Researcher: The target is ribosomal-protein-alanine N-acetyltransferase from Mucilaginibacter.

Target sequence: MLNLPPYNEFPELQYDNIIMRQISTTDIANIIDICVYDGKWAVTAHDAQEILNKIDKDYQDGNSIHWGIVDIGKNIIVGSCGYYRGFDNDTGEMGFILKSEFRGKGYMLTAVNLAANYGLMDIGLKKVIAITSNRNIKTKNLLSRAGFEIDRVLADEDIQYKYC

Starting minibinder sequence: MTFEELLEEKAREVLEEMEPSPEFLEALGKLIDKFLDIERNPEIAMSNRELAEIFYNQAKQLAEEFKRRAEQ

Folding the sequences together gives this model.
Amino acid sequence: MLNLPPYNEFPELQYDNIIMRQISTTDIANIIDICVYDGKWAVTAHDAQEILNKIDKDYQDGNSIHWGIVDIGKNIIVGSCGYYRGFDNDTGEMGFILKSEFRGKGYMLTAVNLAANYGLMDIGLKKVIAITSNRNIKTKNLLSRAGFEIDRVLADEDIQYKYC
Amino acid sequence: MTFEELLEEKAREVLEEMEPSPEFLEALGKLIDKFLDIERNPEIAMSNRELAEIFYNQAKQLAEEFKRRAEQ
């Protein structure tokens, strides 16, 4: 039995120098370039607000939880990570993106570990998956370092990883 | 199918709905190049299928913009 969103309080996660928190309207100016969700990528602040509204609606419906990744002391979002395609079959699909200027600094490895652990331990998922291009060697290496394993090959050079 | 082939398939779907100008074809080519760069972007977990859908939506918006320009 899953402990699905919405929750009384949005769960903030923390490890080391990273806080994962809810993304809000006050973040919009900072996140337009990484504001991508469910087939849409923001071009304008208006687009980003519409995407946040969709994220919130899906959270309220029990189908999504999505965090902004923040470095302690910066109080700005450097990336995002979360679950966005429902939780059918006790499985959560994780998506993530990091701002280009913050890549290679360990932010995403920590965020993925926090989100995967939350999914397994707090939501009660049996499996967490992530999908990326088979050509995206750095993301594949990130997923492996985070403890994901190759699960199966998909169409269009996509590859599915799993974490149990 | 490679990601480039998938983007080309989506681009053909857009082109079937319009009479493309050379300016539009150039803009569409730049959009394809942008998305090919995204596929190789480190520290992103998003499927090629989702990227192609985003590309298709942006290409359709671009086509509508060029149609409006042509009507002026």

Modeller: The structures and binding effects here, however plausible, are computed predictions, not measurements.

Researcher: Is E43K/M46R expected to increase the binder's affinity for the target?

Modeller: No; a decrease is expected, so the starting design remains the incumbent. Binder Lys43 keeps the backbone pairing with target Leu98 but loses target Arg103 and Thr139. Binder Arg46 finds new hydrogen bonds, yet gives up methionine's backbone bond with target Ile131. Putting a positive charge near Arg103 may hurt, though either swap could be responsible.

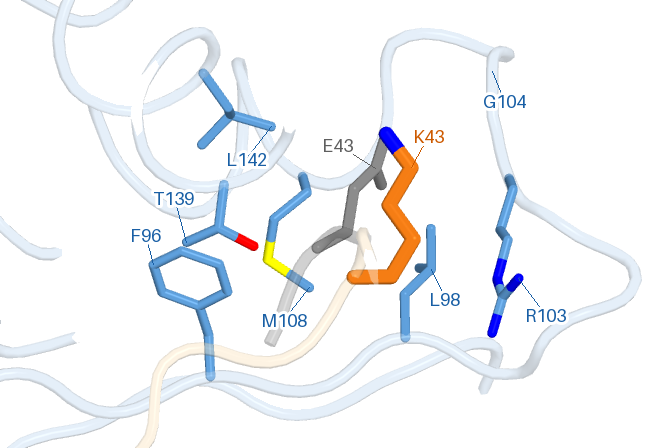
E43K near target Leu98, Arg103 and Thr139, with the old side chain gray, the new one orange and target residues blue. The close-ups each come from a single predicted structure, whose polar contacts are dashed; the text counts only contacts that most of the models share.

Researcher: Is binding preserved, improved or reduced following M1E/N41Y?

Modeller: Preserved, in the prediction, and the incumbent stays. Binder position 1 only grazes the target either way. Binder Tyr41 trades asparagine's hydrogen bond to target Arg103 for one to the backbone of target Ser100, plausibly an even exchange.

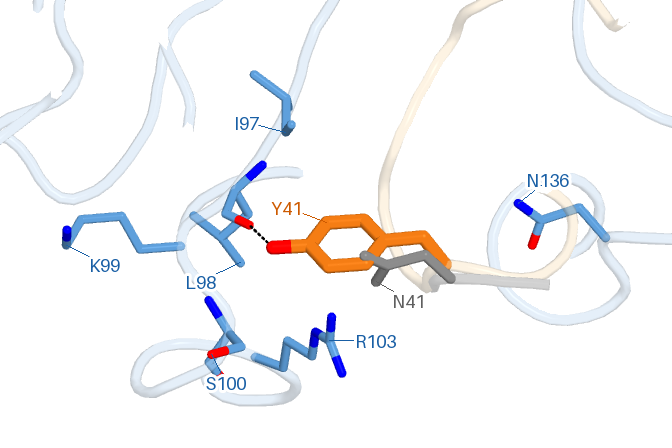
N41Y beside target Ser100, Arg103 and Asn136.

Researcher: Does F3W/E43R/I54Y sacrifice binding strength?

Modeller: Yes, a great deal of predicted strength is sacrificed. In the incumbent, binder Glu43 lies against target Leu98 and Arg103, binder Ile54 rests on target Gly39, Lys40 and Trp41, and binder Phe3 is peripheral. The mutant cannot be placed reliably on the target, so there are no new contacts to explain the loss.

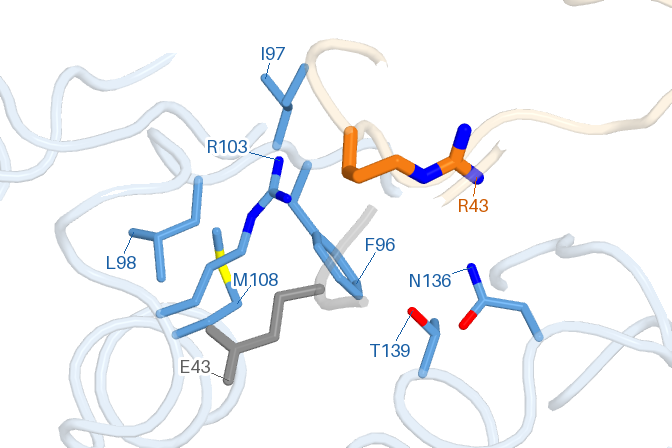
E43R laid onto the incumbent's pose, near target Leu98, Arg103 and Met108.

Researcher: After L6M/R49W, does the binder attach better than before?

Modeller: No, it is predicted to attach less well. Binder Met6 touches target Asp156 just as leucine does. Binder Trp49 leans on target Arg85 but lacks the backbone hydrogen bond that arginine makes to target Asp158, and neighbouring binder Asn48 leaves target Ser133. The bulky ring may unsettle the start of the binder's third helix.

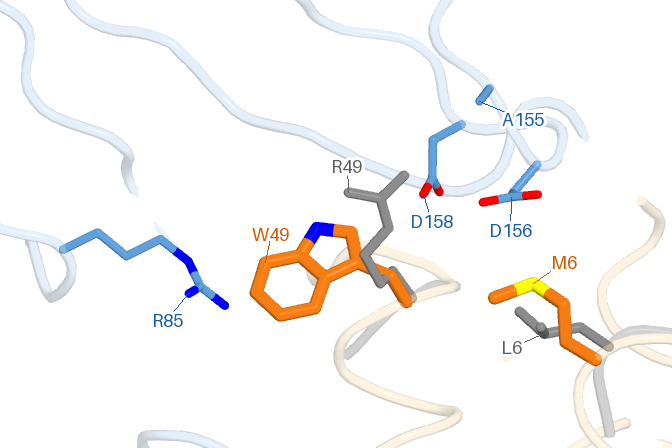
L6M/R49W with target Arg85, Asp156 and Asp158.

Researcher: With L6I/I38A, is binding tightened or loosened?

Modeller: Seemingly neither, as modelled, so neither swap is kept. Binder Ile6 still meets target Asp156, and the smaller Ala38 still reaches target Trp41. Binder Lys34, Phe35 and Gln58 also engage that tryptophan, perhaps offsetting contacts lost with target Arg103 and Ser133.

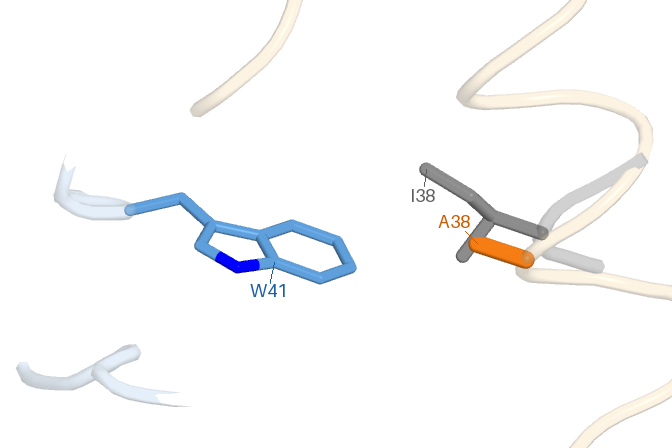
I38A next to target Trp41.

Researcher: Is it fair to say that the A45Q/S47W mutant outperforms the incumbent?

Modeller: No; it is predicted to underperform. Binder Gln45 keeps alanine's pairing with target Phe96 and adds hydrogen bonds to the backbones of target Met94 and Ile131. Binder Trp47 stays against Ile131, like serine, and bonds to target Glu93. However, contacts with target Arg103 and Ser133 disappear, so fitting the larger residues may cost the binder its seating elsewhere.

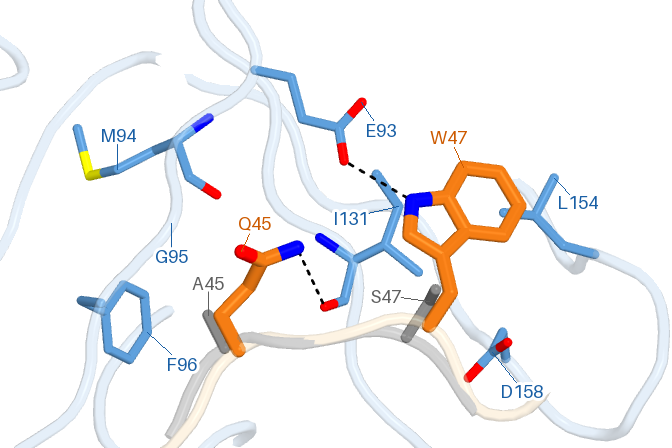
A45Q/S47W among target Glu93, Met94, Phe96 and Ile131.

Researcher: Is M46L/S47R expected to increase affinity?

Modeller: No; no change is expected, and the incumbent stands. Binder Leu46 reproduces methionine's contact with target Val36 and its backbone bond with target Ile131. Binder Arg47 gains a salt bridge to target Glu93 but sits near target Arg85, so attraction and repulsion may cancel.

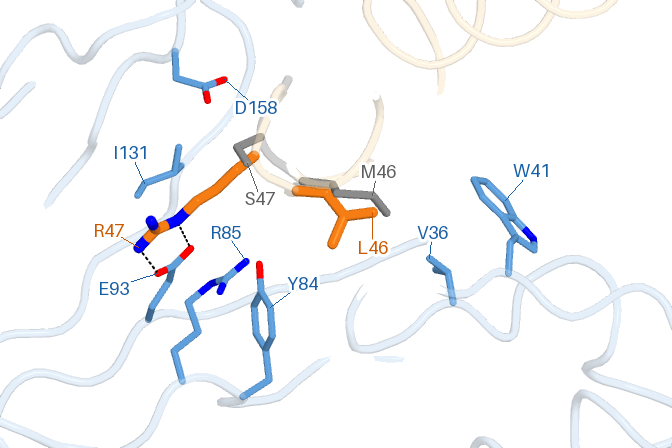
M46L/S47R with target Val36, Arg85, Glu93 and Ile131.

Researcher: Is binding preserved, improved or reduced following M46W/I54K?

Modeller: Greatly reduced, by prediction. A large ring replaces the binder methionine lying on target Val36, and a charge replaces the binder isoleucine beside target Lys40 and Trp41. Crowding and repulsion are both possible, but the modelled arrangement is too uncertain to show either.

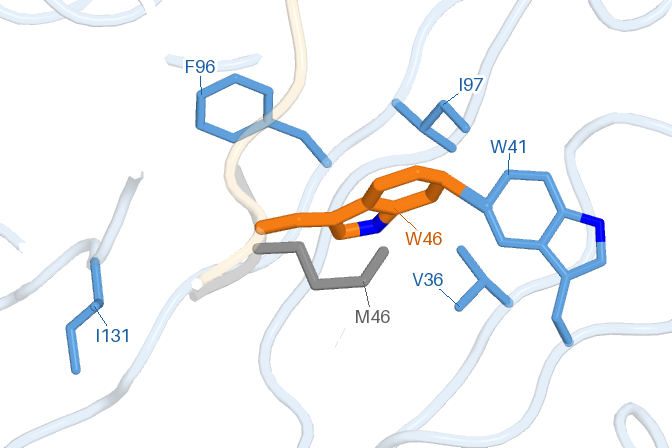
M46W near target Val36, Trp41 and Ile131.

Researcher: Does L6M/N41E sacrifice binding strength?

Modeller: No, predicted strength improves, and this mutant becomes the incumbent. At the end of the binder's second helix, Glu41 turns asparagine's hydrogen bond with target Arg103 into a salt bridge. Binder Met6 simply keeps the contact with target Asp156. The charge pair is the likelier cause, although it is not tested alone.

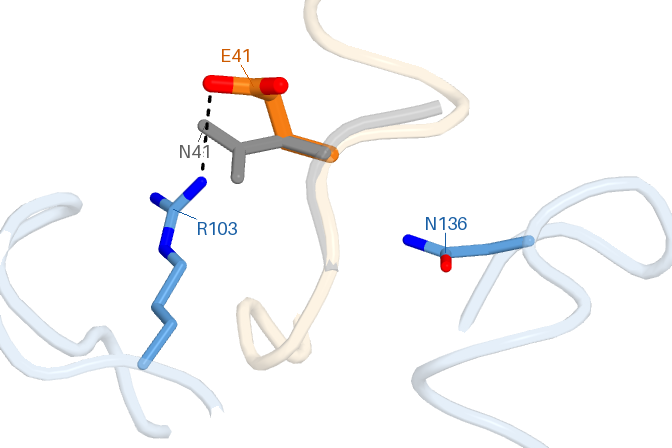
N41E beside target Arg103 and Asn136.

Researcher: After E39R/L51F, does the binder attach better?

Modeller: No, it is expected to attach less well. Binder Phe51 settles on target Trp41, which leucine only brushes. Binder Arg39 pairs with target Glu157, but forfeits glutamate's hydrogen bonds to target Ser133 and Asn136 and brings positive charge close to target Arg135. Those costs seem to outweigh the gains.

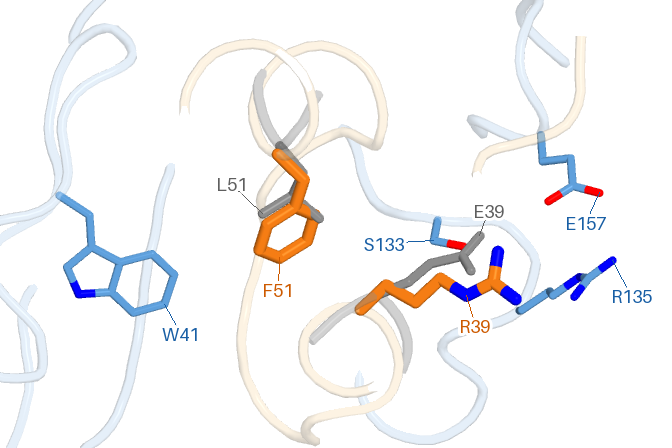
E39R/L51F with target Trp41, Ser133, Arg135 and Glu157.

Researcher: With R40E/P42G/E43L, is binding tightened or loosened?

Modeller: Tightened, by the look of the prediction, and all three swaps carry forward. Binder Glu40 replaces a like-charge encounter with target Arg135 by a salt bridge. Binder Gly42 gives up proline's contacts with target Arg103 and Lys138, and its backbone bonds to target Asn136 and Thr139. Binder Leu43 keeps the strand pairing and nestles among target Leu98, Met108, Lys138, Thr139 and Leu142, a largely greasy patch that should suit leucine better than glutamate. Meanwhile, binder Glu41 moves its salt bridge from Arg103 to Lys138. The credit cannot be divided among the swaps.

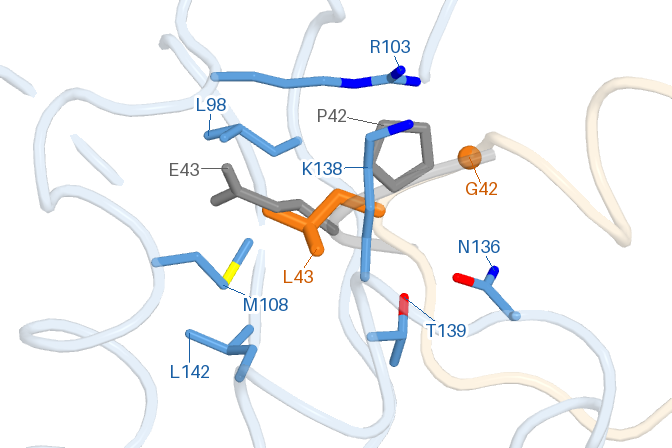
P42G/E43L among target Leu98, Met108, Asn136, Thr139 and Leu142.

Researcher: Is it fair to say that I38A/L51V outperforms the incumbent?

Modeller: No; it is predicted to underperform by a wide margin. Binder Ala38 now scarcely reaches target Trp41, and binder Val51 loses even leucine's light touch on it. Since I38A is tolerated in the earlier mutant, trimming both neighbours may leave that ring too little cover, though the rest of the binder also differs.

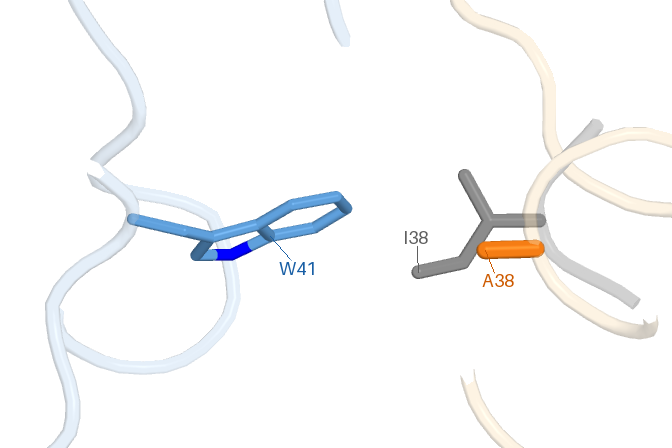
I38A beside target Trp41.

Researcher: Is G42L/Q58I expected to increase affinity?

Modeller: No; a decrease is expected. Binder Leu42 reaches target Trp41, Ile97 and Lys99, but glycine's backbone bonds to target Asn136 and Thr139 vanish, as does binder Glu39's hold on target Ser133. Binder position 58 stays marginal. Glycine may permit a turn into the strand that leucine resists.

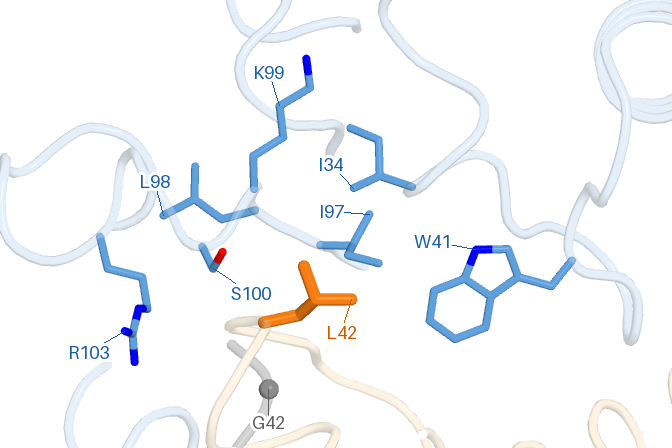
G42L near target Trp41, Ile97 and Lys99.

Researcher: Is binding preserved, improved or reduced following L7V/I54A?

Modeller: Improved, as computed, so both swaps join the incumbent. Binder position 7 has no lasting target contact before or after. In the third helix, binder Ala54 still touches target Trp41 and now makes a backbone hydrogen bond with target Gly39, where isoleucine merely rests. Binder Phe35 also reaches Trp41. The smaller side chain probably lets the helix approach this target loop more closely.

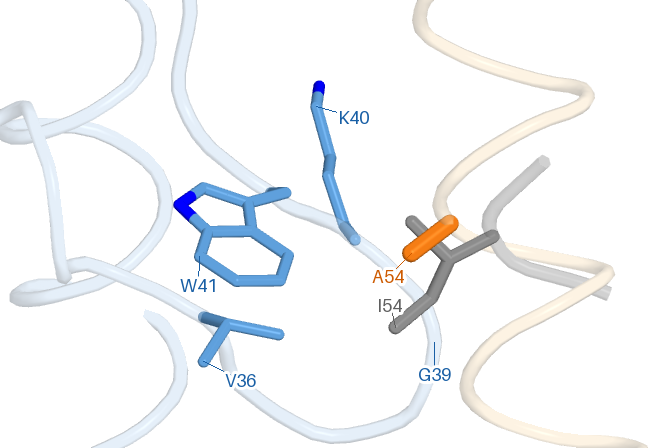
I54A against target Gly39, Lys40 and Trp41.

Researcher: Does E39K/E40D sacrifice binding strength?

Modeller: Yes, predicted strength is sacrificed. Binder Asp40 preserves the salt bridge to target Arg135. Binder Lys39, however, loses both glutamate's bridge to that arginine and its hydrogen bond to target Ser133, which makes the charge reversal the stronger suspect.

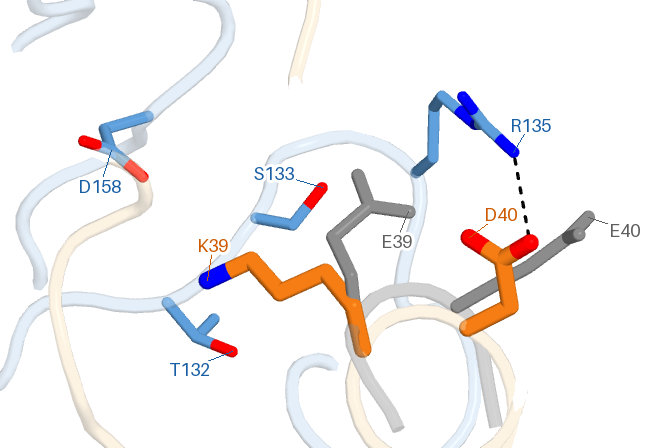
E39K/E40D beside target Ser133 and Arg135.

Researcher: After M46W/S47Y, does the binder attach better?

Modeller: No, it attaches less well in the prediction. Binder Trp46 keeps methionine's contacts and spreads onto target Gly39, Lys40 and Trp41. Binder Tyr47 bonds to target Glu93, beyond serine's reach. Yet binder Leu43 loses target Thr139 and binder Glu50 loses target Asp38, suggesting that bulk in this loop displaces the segments on either side.

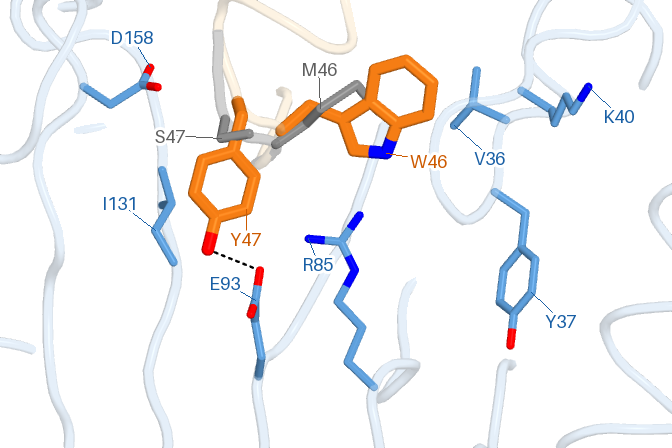
M46W/S47Y with target Val36, Lys40, Glu93 and Ile131.

Researcher: With M46F/A54D, is binding tightened or loosened?

Modeller: Loosened a great deal, as modelled. Binder Phe46 retains methionine's contacts and adds target Tyr84. Binder Asp54 loses alanine's backbone bond with target Gly39, and binder Glu50 again parts from target Asp38. Pressing a carboxylate against target Trp41 is probably costly, though the larger ring may contribute.

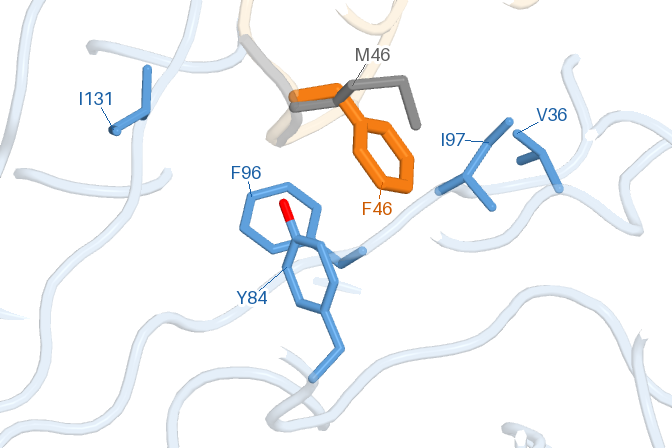
M46F among target Val36, Tyr84 and Ile131.

Researcher: Is it fair to say that A45Q/E53G outperforms the incumbent?

Modeller: No; its predicted binding is far weaker. Binder Gln45 again adds hydrogen bonds to the target backbone, but adjacent binder Ile44 loses its backbone bond to target Thr132. Binder Gly53 gives up most of glutamate's contact with target Gly39 and may destabilize the third helix. Both mutants with glutamine here fare worse, hinting that the strand has little room, though neither isolates it.

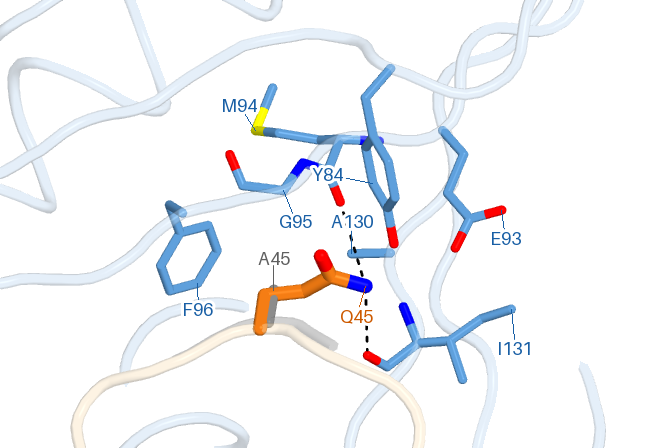
A45Q near target Met94, Gly95, Phe96 and Ile131.

Researcher: Is E39R/A54K expected to increase affinity?

Modeller: No; a decrease is expected. Binder Arg39 bonds to target Thr132, but loses glutamate's hydrogen bond to target Ser133 and salt bridge to target Arg135. Binder Lys54 touches target Val36 in place of alanine's partners, target Gly39 and Trp41. Either loss could account for the drop.

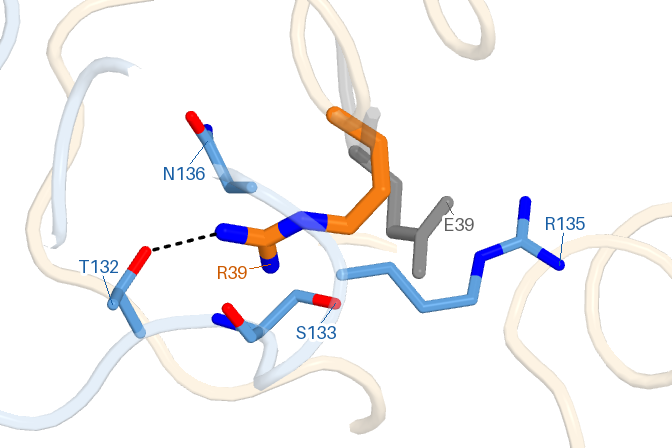
E39R beside target Thr132, Ser133 and Arg135.

Researcher: Which design comes out best, and what does this target want from a binder?

Modeller: The best carries L6M/L7V/R40E/N41E/P42G/E43L/I54A and is predicted to bind far better than the start.

Final sequence: MTFEEMVEEKAREVLEEMEPSPEFLEALGKLIDKFLDIEEEGLIAMSNRELAEAFYNQAKQLAEEFKRRAEQ

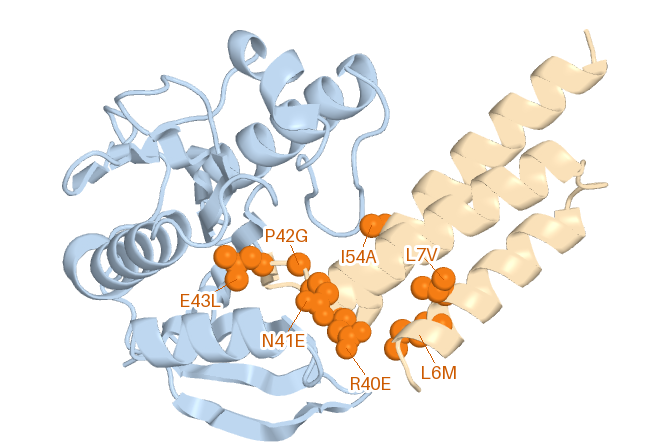
The whole final complex, with the target pale blue, the binder pale orange and side chains that differ from the start as orange spheres.

Modeller: The predictions favor a short binder strand, positions 43 to 45, whose backbone pairs with target Leu98 and Phe96. It does best with glycine leading in at 42, leucine at 43 facing target Met108 and Leu142, and alanine at 45. Methionine at binder 46 covers target Val36, and leucine appears tolerable there.

Just before the strand, they favor glutamates at binder 39, 40 and 41, opposite target Arg135 and Lys138. Around target Trp41, they favor hydrophobic cover from binder Phe35, Ile38 and Leu51, with a small Ala54 close to target Gly39. Binder Asn48 and Glu50 add polar links to target Asp158, Tyr84 and Arg85, though neither is varied.

They disfavor positive charge at binder 39 or 43, aromatic bulk at 46, 47 or 49, larger side chains at 42, 45 or 54, and shrinking 38 and 51 together. Because the swaps come in groups, these preferences are inferences. Extra contacts often bring no predicted gain when existing backbone bonds or neighbouring contacts are lost along the way.